Substitutions in a minibinder against a bacterial phosphohydrolase

The target is a bacterial phosphohydrolase, possibly one domain of it. Its site mixes acidic and basic side chains with exposed backbone and small nonpolar patches.

Target sequence: MNSQRKGDWMQTWSGIRFYPLDPRPEDILIEDIAHALAHICRFGGHVCAFYSVAQHSIMVSDALPDELALDGLLHDATEAYLGDVVRPLKLSLPQYVEAEQKLEAMIAEKFGLKFPMHEAVKDVDNRALFAERRDLFKIHRDWGWSVEPLPRLILPWSPEEAEREFLGAFTALTCDHEWETIDGSFSHAFGTESIVYERCKLCGKERSHEPPTDE

Starting 65-residue minibinder: MSIEDLKIYLRGEVRRSKRQAARDPKFEPLYRSLKEVYAEIKDIPSDDNLDDLEAIKDRVERYLQ

Modelled complex:
């Protein structure tokens, strides 16, 4: 029943038949994104050591406020399927740009990301770029522009470490919480409110609330 | 380093140490210490003059050793 599909397919890490010109949301899996991004070296490999798109994505995510951290983590997720084409060549490939934009929108819808990309994500991405220039390039040629780099020194990870960290970051940002009660709750004789403190046993997030008045 | 850059740095360290602690409980004290420092500064306006900014940086560096 594939006679209606546009183009041909590629096999993903999980074994999905992915059609780059006809993507479907059910074929986009976080484990495929994490694995692929962890094995793609940024800058076409023209850096001092292997430095993955996955590690870059975590750095951008970690620098953003909570409400944009997932947007940062997944801002380059299309590269897991379409690879990275250097910008001067990409500008002459309108069909590639069209496929990239379609996939970007689909990923944003699937994972609940802001679309188009929030300006704060772009700003942090530029600051990450200049941290990478500072720490990963052998020669620091003048690029004709600059922004303040992110403050953290970059120490490149292996692909295995980058994949593990990427999935860990995704899990922490999307956890289905399972709450357990922790210490600090009690009632007072004159109807003073008591507070229940809870911690998610999966991710460690904490919350508090007043107990039900019945029971 | 500005107060805003310190916030960015600490937010990243809190997130990183949380992931470490999820894999290995020996990192739980590091995570809690960094979370407490971040809680002290996260709501300070970025244009504020924080008198003890260097003391905060020194505390963070000690935790990361």
């Amino acid at each position: 029943m594939n006679s209606q599909r546009k183009g041909d397919w590629m096999q993903t890490w999980s074994g999905i038949r992915f059609y780059p010109l006809d993507p479907r949301p059910e074929d986009i899996l976080i484990e495929d994104i994490a694995h692929a991004l962890a094995h793609i070296c940024r800058f076409g490999g023209h850096v001092c050591a292997f430095y993955s798109v996955a590690q870059h994505s975590i750095m951008v995510s970690d620098a953003l406020p909570d409400e944009l951290a997932l947007d940062g983590l997944l801002h380059d997720a299309t590269e897991a399927y379409l690879g990275d084409v250097v910008r001067p060549l990409k500008l002459s490939l309108p069909q590639y740009v069209e496929a990239e934009q379609k996939l970007e929108a689909m990923i944003a819808e699937k994972f609940g990301l802001k679309f188009p990309m929030h300006e704060a994500v772009k700003d942090v991405d530029n600051r990450a770029l200049f941290a990478e220039r500072r720490d990963l390039f052998k020669i620091h040629r003048d690029w004709g522009w600059s922004v303040e780099p992110l403050p953290r020194l970059i120490l490149p990870w292996s692909p295995e470490e980058a994949e593990r960290e990427f999935l860990g970051a995704f899990t922490a940002l999307t956890c289905d919480h399972e709450w357990e009660t922790i210490d600090g709750s009690f009632s007072h004789a004159f109807g003073t409110e008591s507070i229940v403190y809870e911690r998610c046993k999966l991710c460690g997030k904490e919350r508090s609330h007043e107990p039900p008045t019945d029971e | 380093m500005s107060i805003e850059d310190l916030k960015i740095y600490l937010r990243g360290e809190v997130r990183r140490s949380k992931r470490q602690a999820a894999r290995d409980p020996k990192f739980e004290p590091l995570y809690r210490s960094l979370k407490e420092v971040y809680a002290e500064i996260k709501d300070i306006p970025s244009d504020d003059n924080l008198d003890d900014l260097e003391a905060i940086k020194d505390r963070v560096e000690r935790y990361l050793q």

The starting binder engages through its first helix. Residues belong to the binder unless marked as the target's. None of these binders has been made or assayed; all structures and outcomes are predictions.

1. Arg16Lys/Arg19Ile/Arg23His is inferior to the starting design by the score. The three arginines' salt bridges to target Asp62 and Glu165 disappear, and the binder shifts. Ile19 rests on target Trp157 and Glu165, and His23 hydrogen-bonds to target Glu161, apparently poor compensation for the charge pairing.

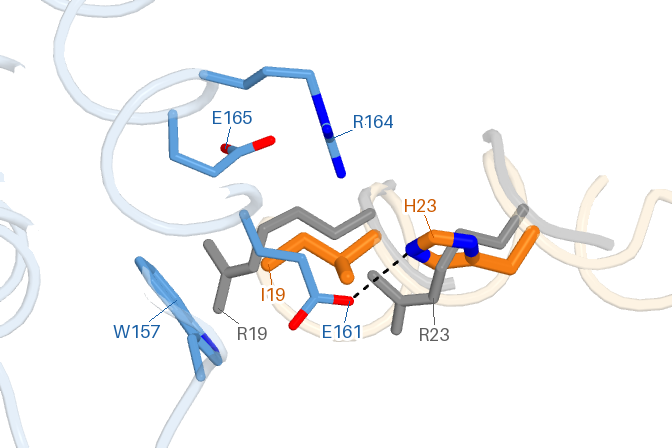
Arg19Ile/Arg23His near target Trp157, Glu161 and Glu165, with old side chains in gray (overlaid on the new pose), new ones in orange and target residues in blue. Only one of the repeated predictions is pictured each time, with dashes for its possible hydrogen bonds; the text follows the consensus of the predictions, so the two can differ.

2. Arg16Gln/Leu64Lys is superior by the score and becomes the current lead. Arg16 pairs with target Asp62 but lies against positive target Arg152, whereas neutral Gln16 hydrogen-bonds to that arginine. Binder position 64 makes no lasting contact either way, so relief of repulsion is the likelier explanation, though it is not isolated.

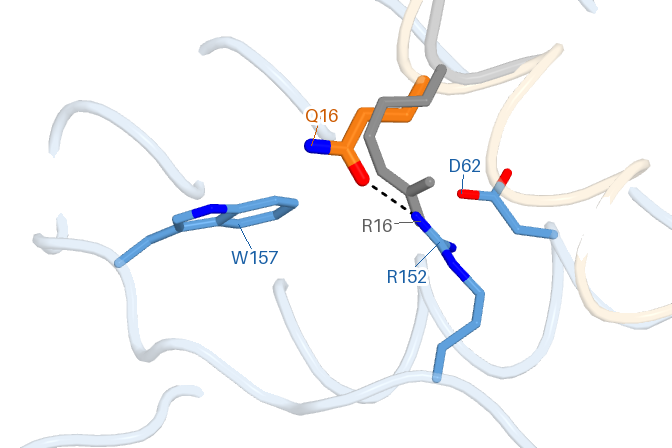
Arg16Gln with target Asp62, Arg152 and Trp157.

3. By the score, Asp5Ile/Arg11Trp is far inferior to the current lead. Ile5 replaces a salt bridge to target Arg127 with packing. Trp11 keeps the hydrogen bond to the backbone of target Leu64 but loses that to target Ala63. Hydrophobic groups may be a poor exchange for these polar contacts.

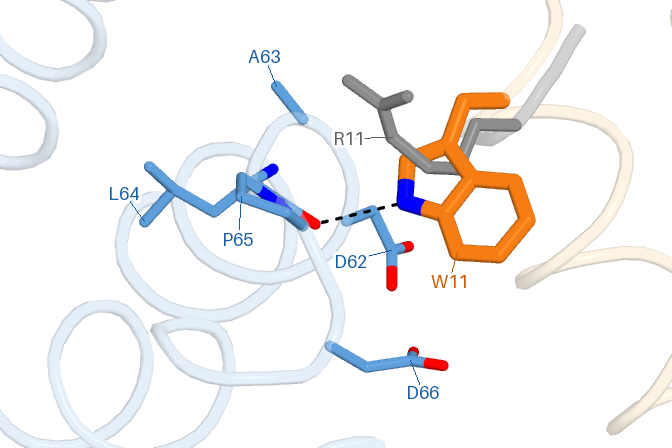
Arg11Trp beside the target stretch from Asp62 to Asp66.

4. Glu13Asp/Arg23Glu is inferior by the score. The shorter Asp13 still pairs with target Arg152, but Gln16 loses its hydrogen bond there. Charge reversal at position 23 trades a salt bridge with target Glu165 for one with target Lys205. Either disturbance could be responsible.

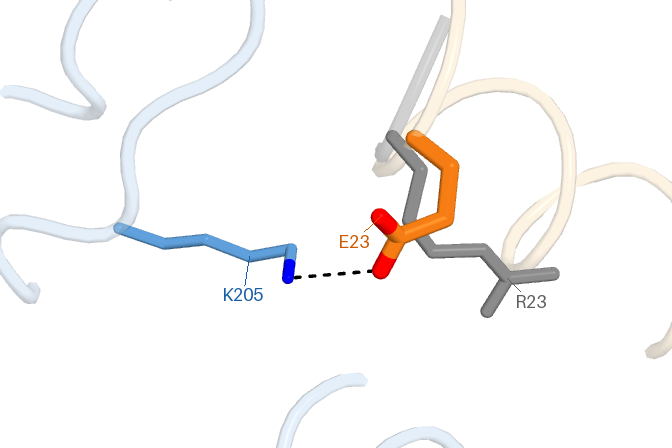
Arg23Glu and target Lys205, with the old binder overlaid on the new pose.

5. Ile8Leu/Glu13Leu/Arg23Trp gives a far inferior design by the score. Leu8 preserves the packing against target Ala63 and Pro151, while Leu13 and Trp23 give up salt bridges to target Arg152 and Glu165, respectively. The lost ion pairs seem the likelier cost.

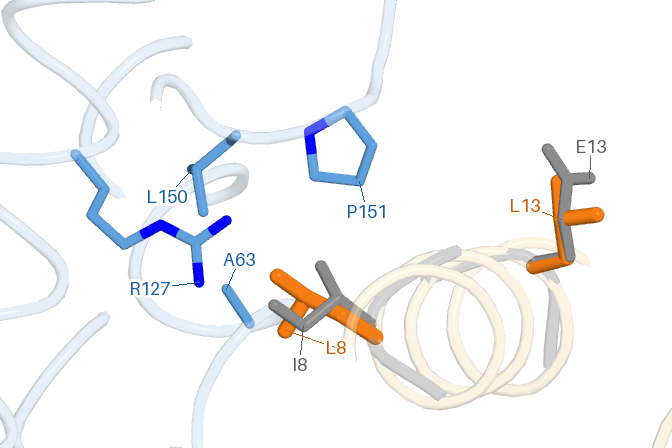
Overlay of Ile8Leu/Glu13Leu with target Ala63, Arg127, Leu150 and Pro151.

6. Tyr9Phe/Arg19Phe is inferior by a wide margin on the score. Phe9 keeps contact with target Pro151 but leaves target Arg152. Phe19 cannot reproduce the salt bridges to target Asp62 and Glu165, and lies against target Trp157 and Glu161 instead. The binder shifts again, suggesting that Arg19 helps position the helix.

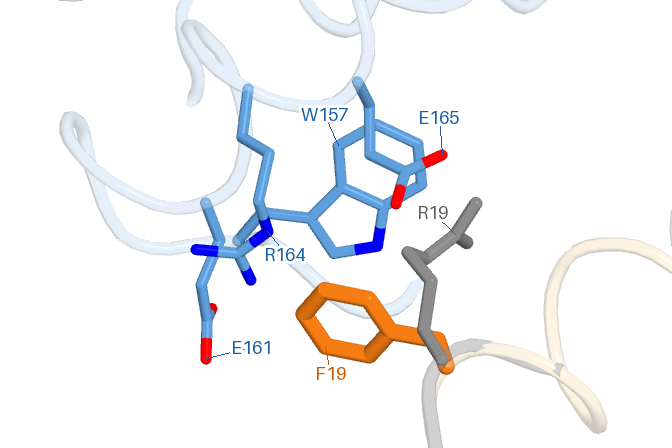
Overlay of Arg19Phe with target Trp157, Glu161, Arg164 and Glu165.

7. With Glu13Met/Arg23Asn, the design is inferior by the score. Met13 has no stable partner, and Asn23 only grazes the target around Lys205. The salt bridges to target Arg152 and Glu165 are again missing, which plausibly explains the decline.

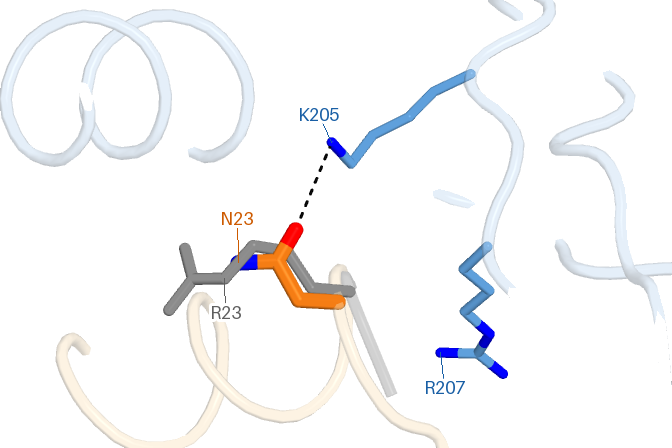
Overlay of Arg23Asn with target Lys205 and Arg207.

8. Glu13Gln/Arg23Pro is far inferior by the score. Neither new residue holds a target contact, so the same two salt bridges go, and Tyr9 separates from target Arg152. Proline, lacking a backbone amide hydrogen, may also disturb the helix.

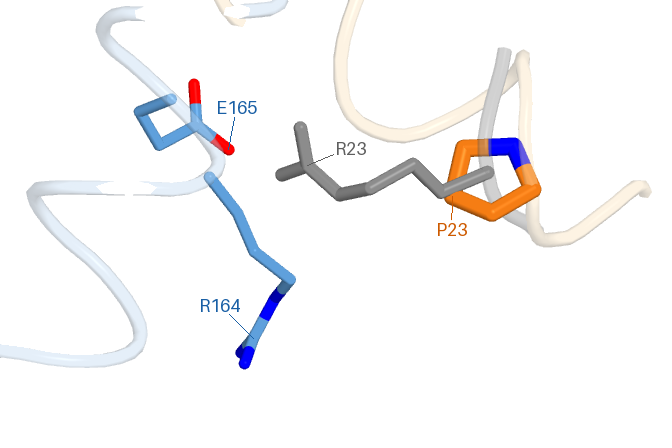
Arg23Pro with target Arg164 and Glu165.

9. The score places Arg11Ile/Glu13Asp as far inferior. The nonpolar Ile11 side chain cannot supply arginine's hydrogen bonds to the backbone of target Ala63 and Leu64. As in design 4, Asp13 retains its salt bridge to target Arg152 while Gln16 loses its bond, hinting that the acid's length matters.

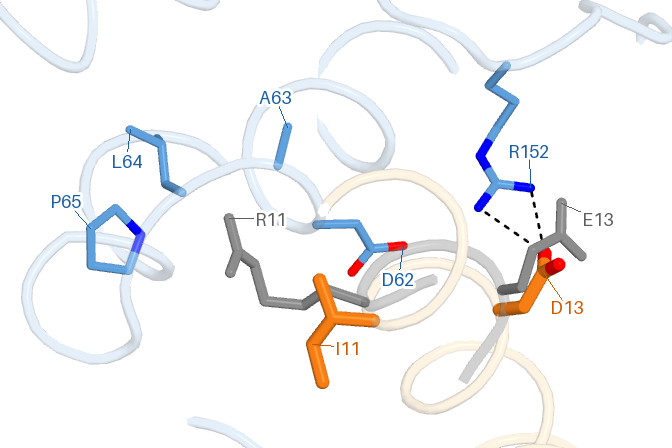
Arg11Ile/Glu13Asp with target Asp62 to Pro65 and Arg152.

10. Ile8Ser/Arg23Glu is also far inferior by the score. The small, polar Ser8 touches target Ala63 but no longer target Pro151. Glu23 loses the pairing with target Glu165 and sits near negative target Glu161. Reduced packing and repulsion may both contribute to an accompanying shift of the binder.

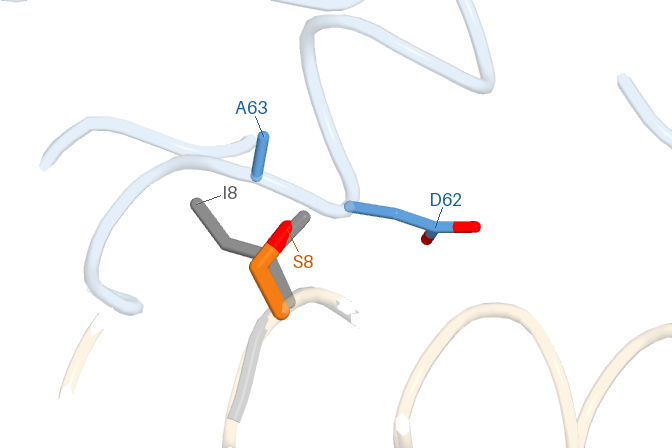
Overlay of Ile8Ser with target Asp62 and Ala63.

11. By the score, Asp5Glu/Glu13Arg is inferior. Like aspartate, Glu5 pairs with target Arg127 while lying near negative target Glu148. Arg13 turns a salt bridge with target Arg152 into a meeting of positive charges, the more probable liability.

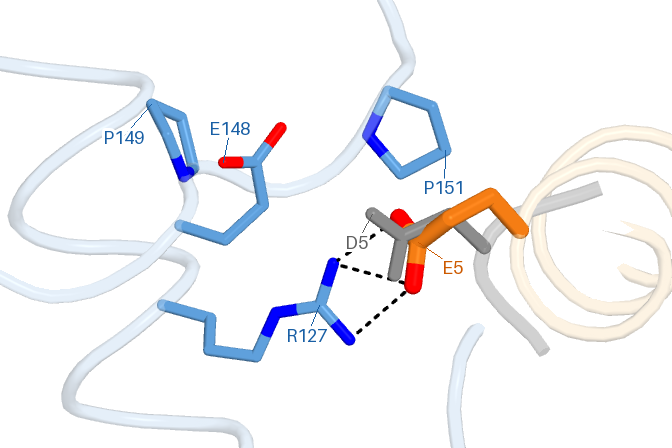
Asp5Glu with target Arg127, Glu148, Pro149 and Pro151.

12. Asp5Asn/Lys18Arg is superior by the score and is carried forward as the current lead. Asn5 hydrogen-bonds to both target Arg127 and Glu148, giving up a salt bridge but removing an acid-to-acid approach. Lys18 only brushes target Cys203, whereas Arg18 lies against target Gly204 and Lys205 despite the latter's charge. Either substitution could supply the gain.

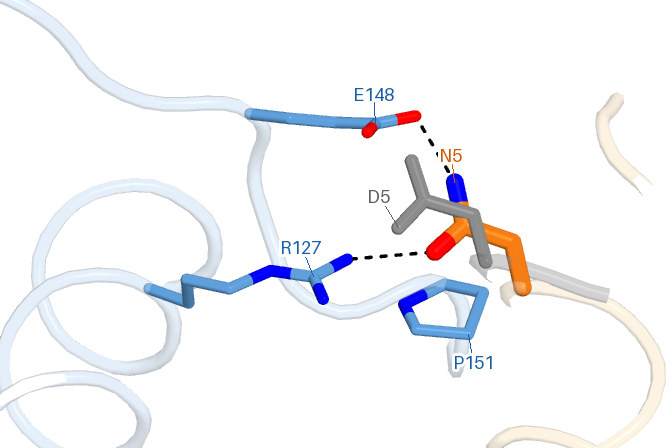
Asp5Asn with target Arg127, Glu148 and Pro151.

13. Against this lead, Arg19Ser/Glu28Arg is far inferior by the score. Ser19 exchanges the salt bridges to target Asp62 and Glu165 for a hydrogen bond to target Glu161, and position 28 loses its salt bridge to target Arg199. The binder shifts, as in the earlier designs lacking Arg19.

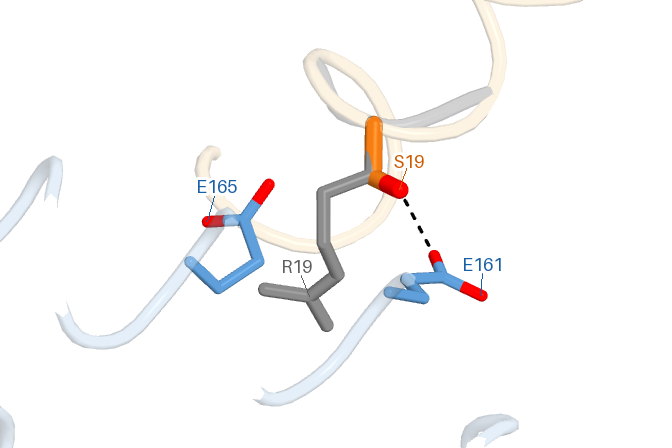
Overlay of Arg19Ser with target Glu161 and Glu165.

14. Glu28Arg/Tyr38Gln/Asp47Ser, superior by the score, becomes the current lead. Arg28, in the second helix, packs against target Arg199 in place of a salt bridge, and positions 38 and 47 stay off the interface. Lys35 loses its pairing with target Glu206, but backbone-involving hydrogen bonds now join Gly12, Arg18 and Tyr31 to target Arg152, Ala172 and Glu206, respectively. The substituted residues' own contacts do not explain the gain. Tolerance of Glu28Arg here points to Arg19Ser as the problem in design 13.

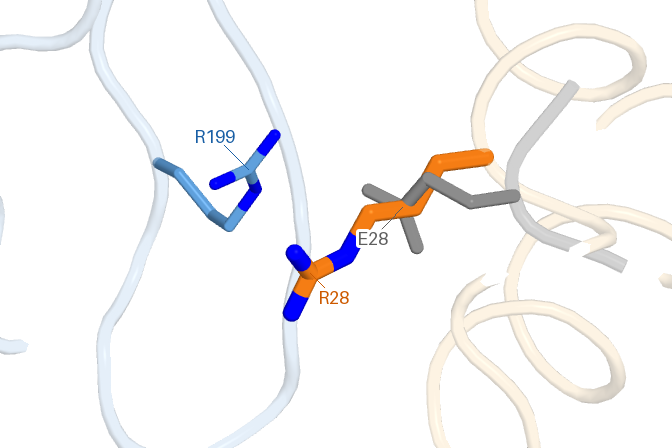
Glu28Arg with target Arg199.

15. Met1Tyr/Ile8Glu/Arg15Trp is far inferior by the score. The binder cannot be placed reliably, so its new contacts are unknown. Presumably a charge at position 8 suits target Ala63 and Pro151 poorly, and tryptophan cannot replace Arg15's bonds to the target's backbone and Asp66.

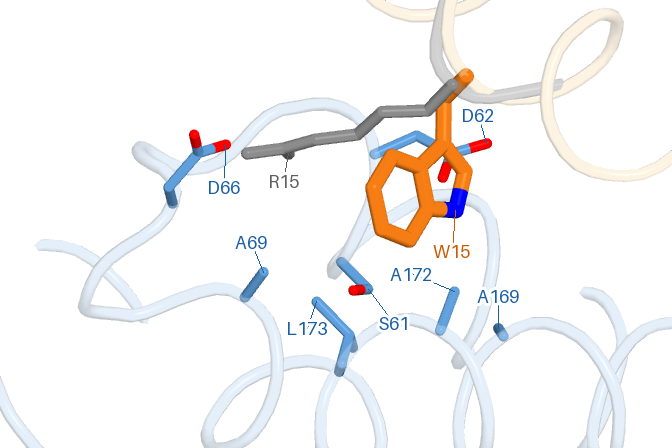
Arg15Trp with target residues including Ser61, Asp62 and Asp66.

16. Glu13His/Arg18Met/Arg32Glu is, by the score, far inferior to the current lead. None of the new residues engages the target consistently. Salt bridges from position 13 to target Arg152 and from position 32 to target Glu206 vanish, as do the hydrogen bonds from Arg18 and Tyr31 to the target backbone. Their individual costs cannot be separated.

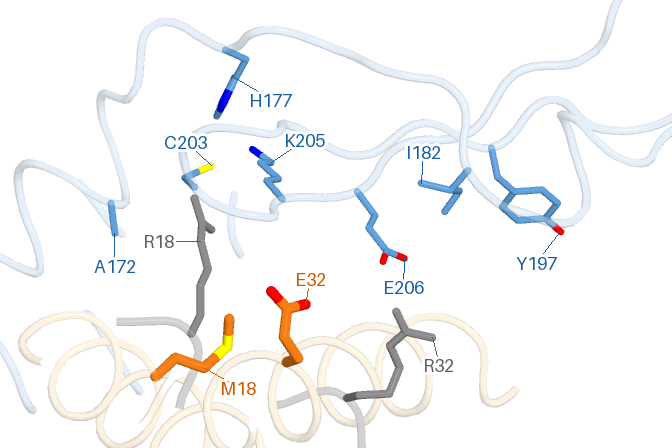
Arg18Met/Arg32Glu with target residues including Ala172, Lys205 and Glu206.

Design 14 is the best overall, far superior to the start by the score and with a confidently predicted interface. It carries Asp5Asn/Arg16Gln/Lys18Arg/Glu28Arg/Tyr38Gln/Asp47Ser/Leu64Lys.

Final sequence: MSIENLKIYLRGEVRQSRRQAARDPKFRPLYRSLKEVQAEIKDIPSSDNLDDLEAIKDRVERYKQ

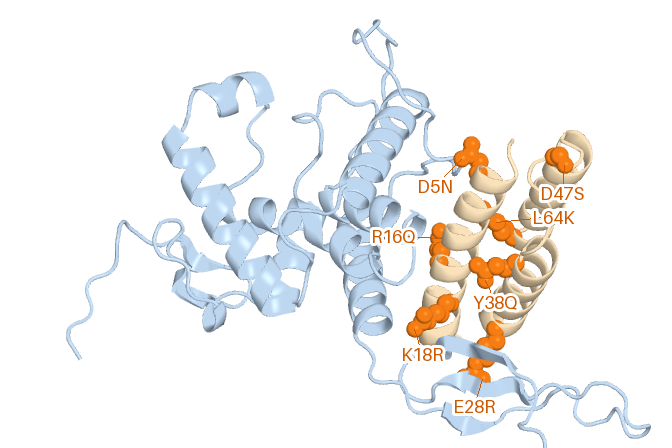
The final complex, with the target in pale blue, the binder in pale orange and side chains that differ from the start as orange spheres.

The predictions favor a largely polar first helix matched to the target's local charges, although every design changes several residues and individual roles are therefore inferred. Arg19, bridging target Asp62 and Glu165, has the clearest support. Arginine is also favored at 23, beside target Glu165, and at 11 and 15, where it bonds to the target backbone between Ser61 and Leu64. Glu13 complements target Arg152, while Ile8 and Tyr9 cover the nonpolar patch at target Ala63 and Pro151. Neutral amides appear to suit positions 5 and 16, where a charged side chain meets both a partner and a like charge. Arg18, Tyr31 and Arg32 extend the modelled interface to target Ala172, Lys205 and Glu206.

The predictions disfavor designs that trade the interface arginines for hydrophobic or short side chains, that shorten, neutralize or reverse Glu13, or that place a polar residue at position 8.